# Antibody Fv substitutions against a DUF3846 domain-containing protein

The target is a DUF3846 domain-containing protein from Cytophagales.

Target sequence: MRLIKIDPNTQTIEYVESTGKLNSLRELIECRMIDVCARQDNGDSLTVDDEALFLEPQPFAFRFGNYGQPVHGIALLTGTDEEGRTAEPTMTLEEAQQCVEWMGNVYTSPSFTVVPLYDRVLMPGIYPN

Starting Fv, with heavy chain (HC) and light chain (LC) each numbered sequentially: VH: QVQLQESGPGLVKPSQTLSLTCSFSGFSLSDDDIEIGWIRQPSGKGLEWLAHIREYDNKYYNPSLKSRLTISKDTSKNQVSLKITSVTAADTAVYFCARREILQGVRSSWGQGTLVTVSS VL: DIQMTQSTSSLSASVGDRVTITCRASQSFSNYVNWYQQKPGKAVKLLIYWVKRLQSGVPSRFSGSGSGTDYTLTISSLQQEDFATYFCQQYYLRRWTFGQGTKLEIK

Computed backbone of the complex, before any changes:
């Protein structure tokens, strides 16, 4: 299936081919742990590196449409079918380009979660080991 | 058909370790990008997420309980286990395991639950 | 703190009523809201996933909507079997976050 890849490091937005399966998405995003965010009213969403906010340094970022958070790292714009499965996005490449604002090298705190430094058994469950 | 079933001790004495096992069929831990999680519900109360486990043995815990929780999986047995150390009466609840799909509409499938009572 | 809040813990209604149950996220951080039904002594049943998609086998009188921080479950014409507790839930920052539940009772 044809997806749209958004790369904030190269500031490129382009069509890419994918099986829509997990390994293909991991290779395109260049990460191990993926998740979905930024659901649009048309059913399109971004598939992203779920660990991006916890990397040092954080990868470069962009804003996408009316999504209220910066997105860090490579993202794939994907659609959904009637069953909620991964499908081709309904947005065109041109429409996706209109949604993207490059932010460059910024820091985004992980949803304003405060981790007490004094508690070694603290909530690293928010952060993968 | 995706099916999950919890098994547990029923009764556990205070200060002991509670051990739970989720057995499942209709999918494999090695096949799809899924999460298996544990949730509990004290009588007459809401649902409390405890932990979940993902591919590459990545584990995530409820921060308020993390020091007492250990989640693990056995891919060859198609099982996920949860241990809770140093139990008290506050750990009396129905314990559920659930499967979350990550890419396919974030659907979930739940087990029927197993009651665990912490009592002398 | 990341929370889903169902401000109404109990709601009374009659068979045939239109019922709306609300759920508010503490932050605008996810679009993945699921709705569950639980009857006393019974397993948790998925009704709605991905904000508004109906799970297979769930009657069409159930619907979901919302965006940002505010999400709703609507039952267009309440039936006898719909008296239960309803939970919202989302996935965010590797957590499974549940609302407190709204008990729907016969009035």
């Amino acid at each position: 299936m044809r997806l749209i890849k958004i790369d904030p490091n190269t500031q490129t937005i382009e069509y890419v081919e994918s099986t829509g399966k997990l390994n293909s998405l991991r290779e395109l995003i260049e990460c191990r742990m993926i998740d979905v965010c930024a659901r649009q009213d048309n059913g399109d969403s971004l598939t992203v590196d779920d660990e991006a906010l916890f990397l040092e340094p954080q990868p470069f970022a962009f804003r996408f449409g009316n999504y209220g958070q910066p997105v860090h790292g490579i993202a794939l714009l994907t659609g959904t079918d009637e069953e909620g499965r991964t499908a081709e996005p309904t947005m065109t490449l041109e429409e996706a380009q209109q949604c993207v604002e490059w932010m460059g090298n910024v820091y985004t705190s992980p949803s304003f979660t405060v981790v007490p430094l004094y508690d070694r058994v603290l909530m690293p469950g928010i952060y993968p080991n | 058909q995706v099916q999950l079933q919890e098994s547990g001790p029923g009764l556990v004495k205070p200060s002991q370790t509670l051990s739970l096992t989720c057995s499942f069929s209709g999918f494999s831990l090695s096949d799809d990008d899924i999460e298996i999680g544990w949730i509990r519900q004290p009588s007459g109360k809401g649902l409390e997420w405890l932990a979940h486990i993902r591919e590459y043995d990545n584990k995530y815990y409820n921060p308020s309980l993390k020091s007492r929780l250990t989640i693990s999986k056995d891919t060859s047995k198609n099982q996920v286990s949860l241990k809770i150390t140093s139990v008290t009466a506050a750990d009396t609840a129905v314990y559920f395991c659930a499967r979350r799909e990550i890419l396919q509409g974030v659907r979930s499938s739940w087990g029927q639950g197993t009651l665990v009572t912490v009592s002398s | 703190d990341i929370q889903m809040t169902q401000s109404t813990s109990s709601l009374s209604a009659s068979v045939g009523d239109r019922v709306t149950i609300t759920c508010r996220a503490s932050q605008s951080f996810s679009n993945y809201v699921n709705w569950y039904q639980q009857k006393p002594g019974k397993a948790v049943k998925l009704l709605i996933y991905w904000v508004k998609r109906l799970q297979s086998g769930v009657p069409s009188r159930f619907s979901g909507s919302g965006s940002g921080t505010d999400y709703t479950l609507t039952i267009s014409s309440l039936q006898q079997e719909d008296f239960a507790t309803y939970f919202c839930q989302q996935y965010y920052l590797r957590r499974w976050t549940f609302g407190q539940g709204t008990k729907l009772e016969i009035k």

All structures and binding outcomes are in silico predictions from a model that scores the interface, not measurements.

## HC CDR1 and CDR2

The first mutant changes HC aspartate 33 to glutamine and is inferior by the score to its parent, the starting Fv. This CDR1 aspartate only grazes target Leu22, which does not explain the loss, and the mutant cannot be placed reliably on the target.

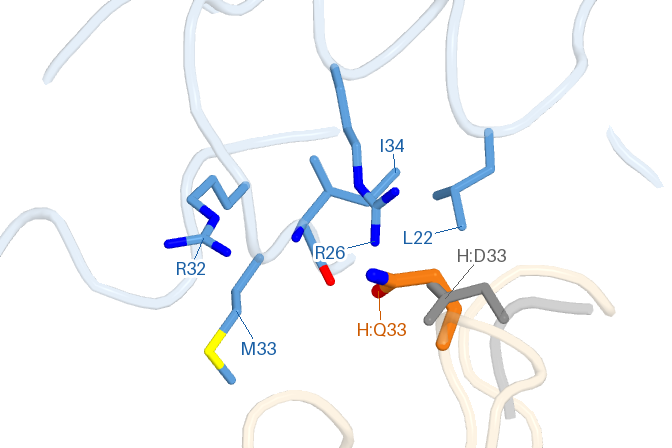
HC aspartate 33 to glutamine near target Leu22, Arg26 and Arg32, with the old side chain gray, the new one orange and target residues blue. Each close-up shows one of several predicted models, with close polar atoms joined by dashes; the description keeps to bonds found in a majority of the models.

Combining HC arginine 54 to lysine with LC glutamine 27 to leucine is expected to hurt. In the parent, HC Arg54 in CDR2 lies against target Met33, hydrogen bonds to the Ile34 backbone and forms a salt bridge with Asp50, whereas LC Gln27 makes only marginal contact. Lysine keeps the charge but may be unable to reach several partners as arginine's branched tip does. The mutant's geometry is uncertain, however, and neither substitution is tested alone.

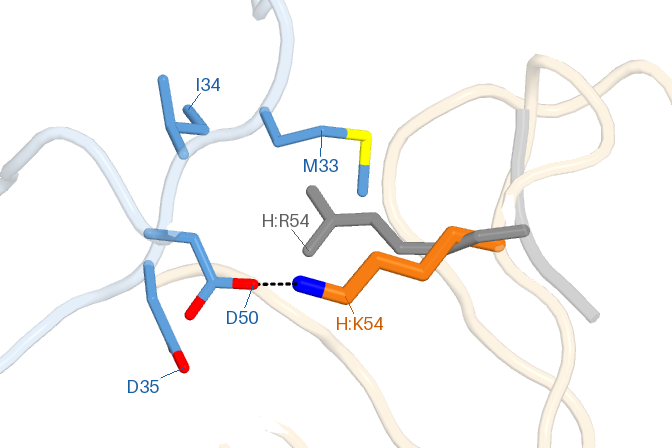
HC arginine 54 to lysine, with target Met33, Ile34 and Asp50.

With HC glutamate 55 to phenylalanine, predicted binding is weaker. The glutamate pairs with target Arg26 and rests on Met33. No dependable structure emerges, but an uncharged ring cannot keep the salt bridge, which is a likely cost.

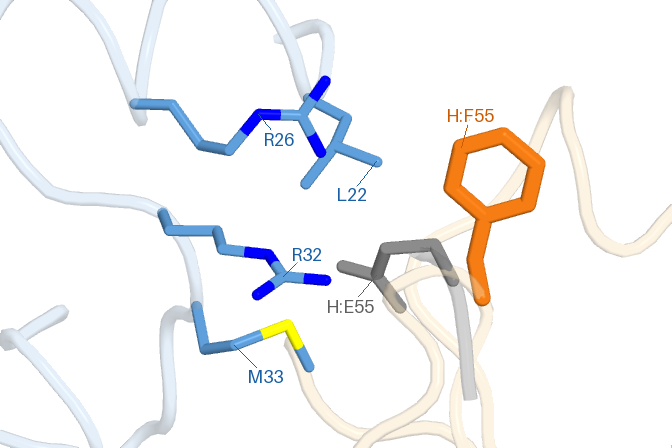
HC glutamate 55 to phenylalanine, with target Arg26 and Met33.

## LC loops and accompanying HC sites

Changing LC asparagine 31 to leucine in CDR1 is expected to hurt. The asparagine sits against target Arg39 and hydrogen bonds to its backbone. Leucine's side chain cannot form that bond, a plausible cause, although the mutant complex is too uncertain to confirm it.

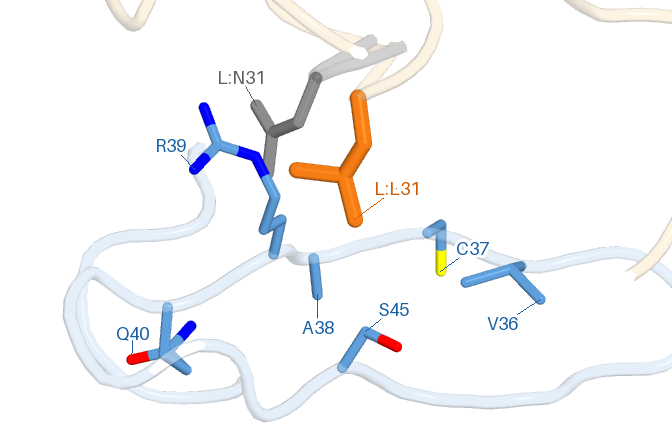
LC asparagine 31 to leucine, with target Cys37, Ala38 and Arg39.

A mutant carrying HC aspartate 33 to glycine and LC leucine 93 to lysine is inferior by the score. LC Leu93 in CDR3 meets target Phe54, a hydrophobic partner that may tolerate a charge poorly, while glycine could loosen HC CDR1. The mutant has no trustworthy pose, and either substitution could be responsible.

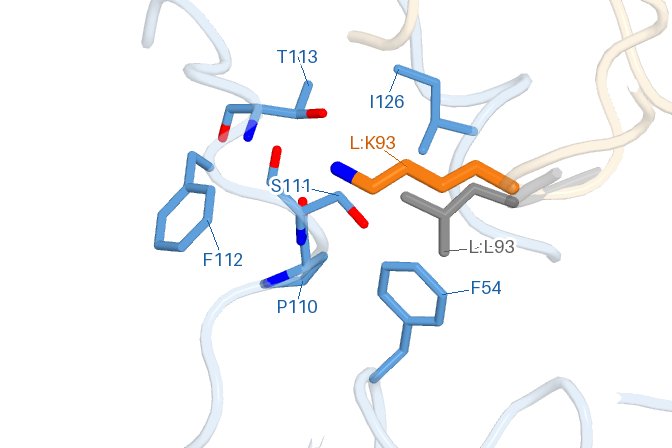
LC leucine 93 to lysine, overlaid on the parent's pose, with target Phe54, Pro110 and Phe112.

LC tyrosine 32 to aspartate gives stronger predicted binding. The CDR1 tyrosine contacts target Val36 and Cys37 and hydrogen bonds to their backbone; the aspartate instead forms a salt bridge with Arg39. As the Fv shifts, LC Lys52 pairs with target Asp41 and LC Arg53 loses its hydrogen bond to target Thr80. Better charge matching appears to outweigh the lost contacts, and this mutant becomes the parent.

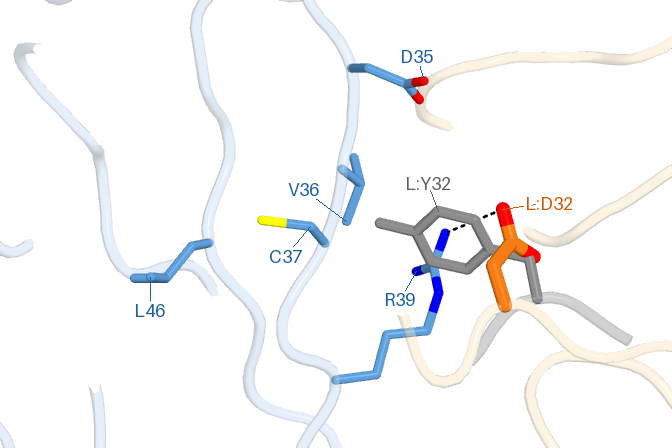
LC tyrosine 32 to aspartate, with target Val36, Cys37 and Arg39.

Together, LC phenylalanine 29 to threonine and LC tyrosine 49 to threonine leave predicted binding about the same. LC Phe29 covers target Tyr67, Gly68 and Gln69, whereas the smaller threonine only brushes Tyr67. Framework position 49 loses a faint contact with target Gly84, and the backbone bond between HC Gly105 and that residue also disappears. New packing of LC Ser30 against target Cys37 and LC Leu93 against target Phe112 may compensate. The parent is retained.

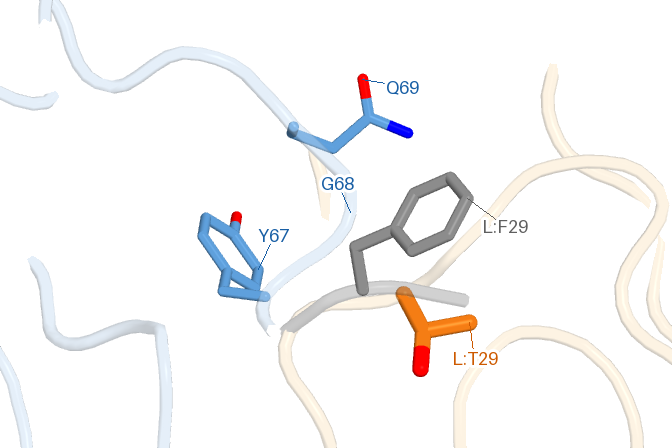
LC phenylalanine 29 to threonine, with target Tyr67, Gly68 and Gln69.

The pairing of HC tyrosine 61 to tryptophan with LC phenylalanine 29 to tyrosine is roughly level by the score and is not kept. Neither ring at HC position 61 consistently reaches the target. LC Tyr29 replaces the earlier packing with a backbone hydrogen bond to target Tyr67 and contact with Phe112, apparently an even trade.

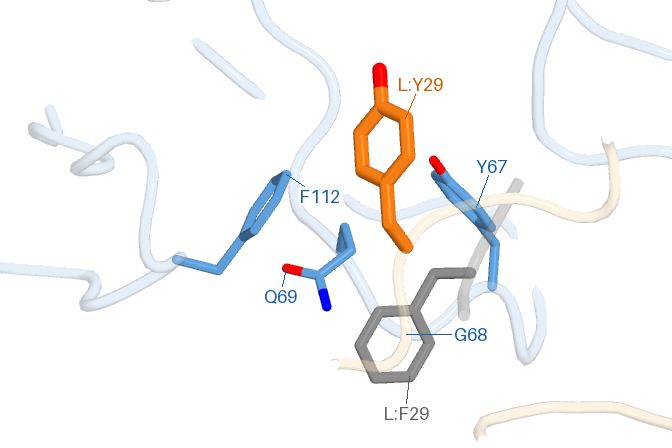
LC phenylalanine 29 to tyrosine, with target Tyr67, Gly68, Gln69 and Phe112.

## HC CDR3 and the other HC loops

HC glutamine 104 to arginine is expected to make little difference. The CDR3 glutamine lies against target Arg85. Arginine adds contact with target Gly84 and a hydrogen bond to the Glu83 backbone, but brings its positive charge close to Arg85, and the HC Gly105 backbone bond is lost. These effects seem to cancel, and the parent stands.

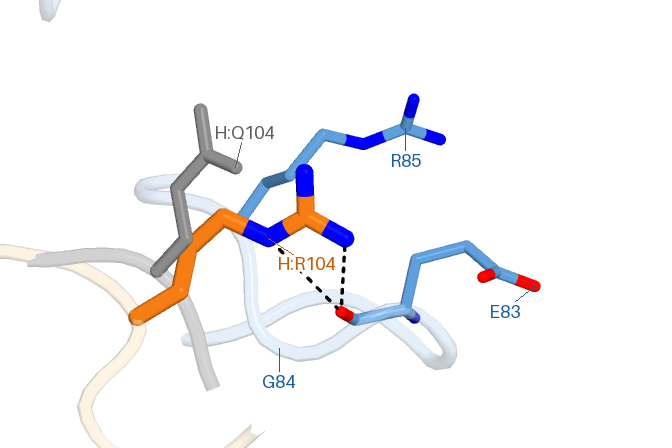
HC glutamine 104 to arginine, with target Glu83, Gly84 and Arg85.

The mutant with HC asparagine 58 to alanine and HC glycine 105 to aspartate is superior by the score. HC Ala58 in CDR2 preserves contact with target Met33 through a small nonpolar side chain. HC Asp105 exchanges the backbone bond to target Gly84 for a salt bridge with Arg39, and LC Leu93 gains contact with target Phe112. A second acid at Arg39 is a plausible benefit, though the substitutions cannot be credited separately. Both are carried forward.

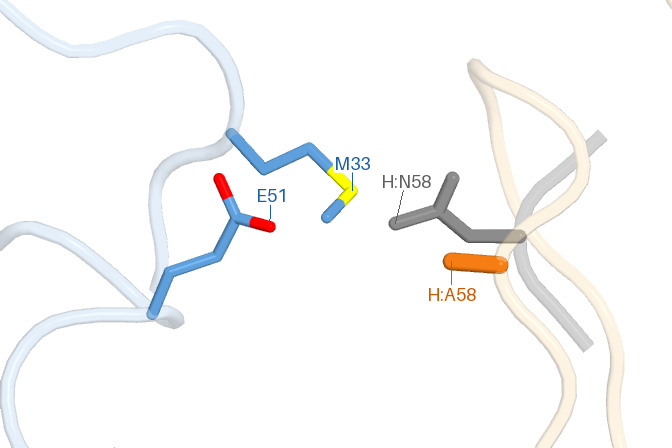
HC asparagine 58 to alanine, with target Met33 and Glu51.

With HC aspartate 33 to leucine and HC arginine 54 to tyrosine, predicted binding is far weaker. Tyrosine cannot reproduce the salt bridge to target Asp50, but no reliable complex is available to inspect. Position 33 may also contribute, since replacing its aspartate with glutamine is unfavorable on its own.

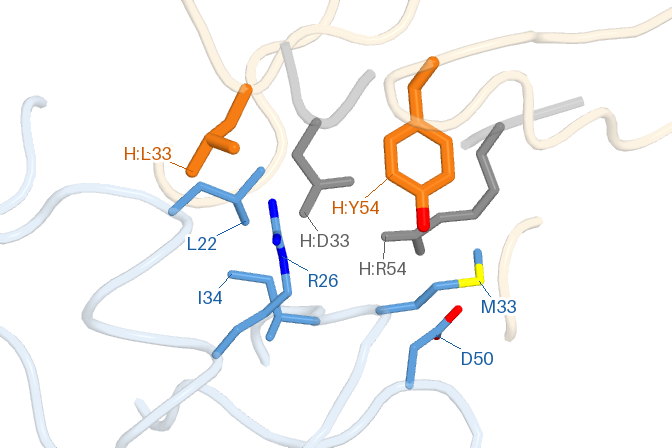
HC arginine 54 to tyrosine and HC aspartate 33 to leucine, with target Leu22, Met33, Ile34 and Asp50.

## LC CDR1 and the base of HC CDR3

Made alone in the current parent, LC phenylalanine 29 to tyrosine leaves predicted binding essentially unchanged. Here the phenylalanine only skims target Gln69, and tyrosine settles against Phe112. LC Ser28 gains a backbone hydrogen bond to target Gln69, perhaps offset as LC Tyr92 releases that residue and LC Asn31 loses packing with target Arg39. The substitution is not adopted.

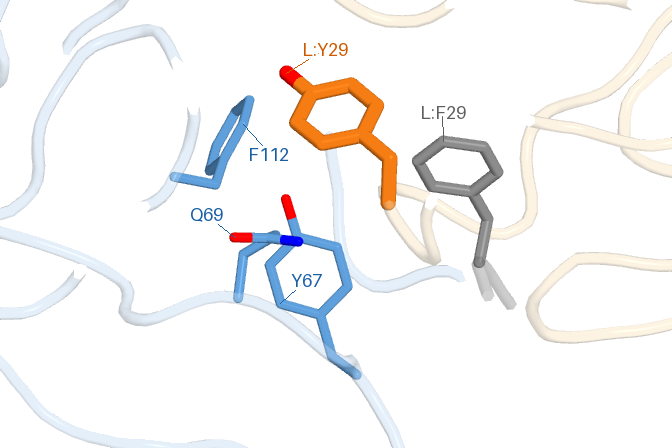
LC phenylalanine 29 to tyrosine, with target Tyr67, Gln69 and Phe112.

HC arginine 107 to isoleucine is expected to help greatly. Neither residue makes lasting target contact, so direct interactions do not explain the gain. The Fv repositions: HC Gln104 hydrogen bonds to the target Gly84 backbone, LC Tyr91 bonds to target Asp50, and LC Leu93 meets target Phe54. Meanwhile, HC Arg100 loses its salt bridge with target Asp35, and HC Leu103 and Gln104 lose packing with target Ile34 and Arg85, respectively. Isoleucine may act indirectly by reshaping the loop. This mutant becomes the parent.

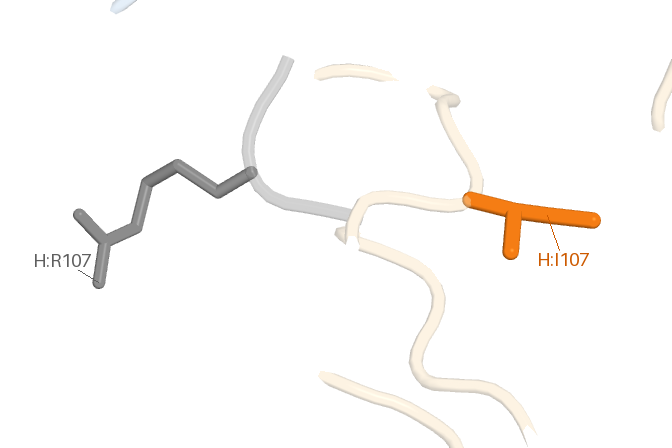
HC arginine 107 to isoleucine, with the earlier Fv overlaid on the new pose and no target residue near enough to draw.

Combining LC glutamine 27 to valine with LC serine 28 to glutamine strengthens predicted binding. Position 27 stays peripheral, grazing target Gln69 instead of Ser111 and Phe112. LC Gln28 keeps serine's backbone bond to target Gln69, while its longer side chain lies against Tyr67 and bonds to the Gly68 backbone. Elsewhere, LC Ser30 engages target Cys37 and Ala38, HC Ile102 meets target Ile34, and LC Asn31 loses packing with target Arg39. The added contacts may explain the gain, though neither substitution is isolated. Both are kept.

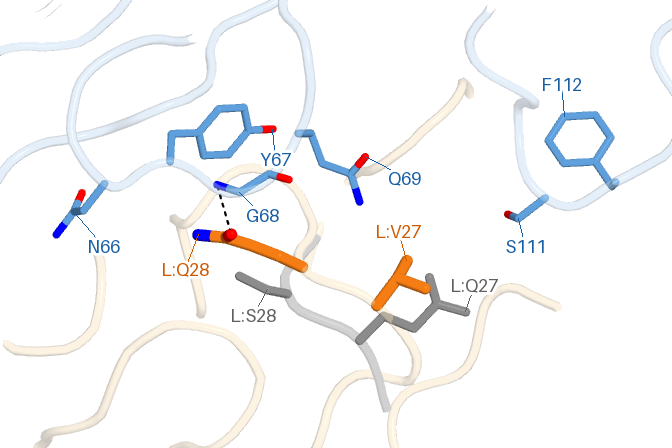
LC serine 28 to glutamine and LC glutamine 27 to valine, with target Tyr67, Gly68, Gln69 and Phe112.

## The whole interface

This last mutant is the best overall, with far stronger predicted binding than the starting Fv. It carries HC Ala58, Asp105 and Ile107, and LC Val27, Gln28 and Asp32.

Final sequence: VH: QVQLQESGPGLVKPSQTLSLTCSFSGFSLSDDDIEIGWIRQPSGKGLEWLAHIREYDAKYYNPSLKSRLTISKDTSKNQVSLKITSVTAADTAVYFCARREILQDVISSWGQGTLVTVSS VL: DIQMTQSTSSLSASVGDRVTITCRASVQFSNDVNWYQQKPGKAVKLLIYWVKRLQSGVPSRFSGSGSGTDYTLTISSLQQEDFATYFCQQYYLRRWTFGQGTKLEIK

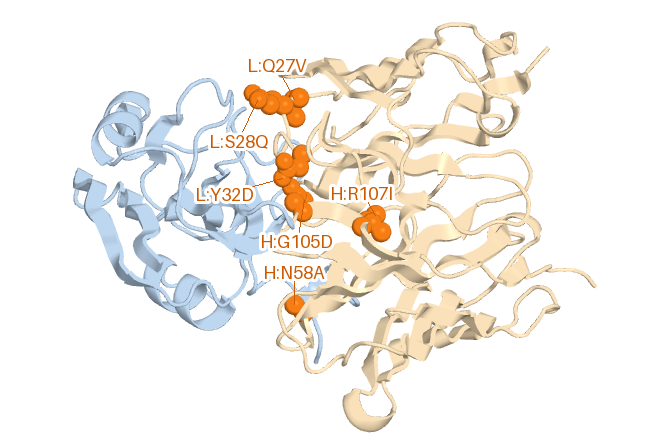
The final complex, with the target pale blue, the Fv pale orange and side chains that differ from the start as orange spheres.

The predictions favor charges that complement the target's: arginine at HC 54 for Asp50, glutamate at HC 55 for Arg26, and aspartate at LC 32 for Arg39. Aspartate at HC 105 is less certain, since it arrives with HC Ala58 and its salt bridge is not among the final contacts. They also favor amides at LC 28 and 31 that bond to the target backbone, and leucines at LC 93 and HC 103 facing target Phe54 and Leu22, respectively. Away from direct contact, isoleucine is strongly preferred to arginine at HC 107.

LC 29 appears tolerant of change. The predictions argue against hydrophobic replacements for HC Glu55 or LC Asn31 and against losing HC Asp33, despite its slight contact. On the evidence of double mutants only, they also disfavor replacing HC Arg54 or placing lysine at LC 93.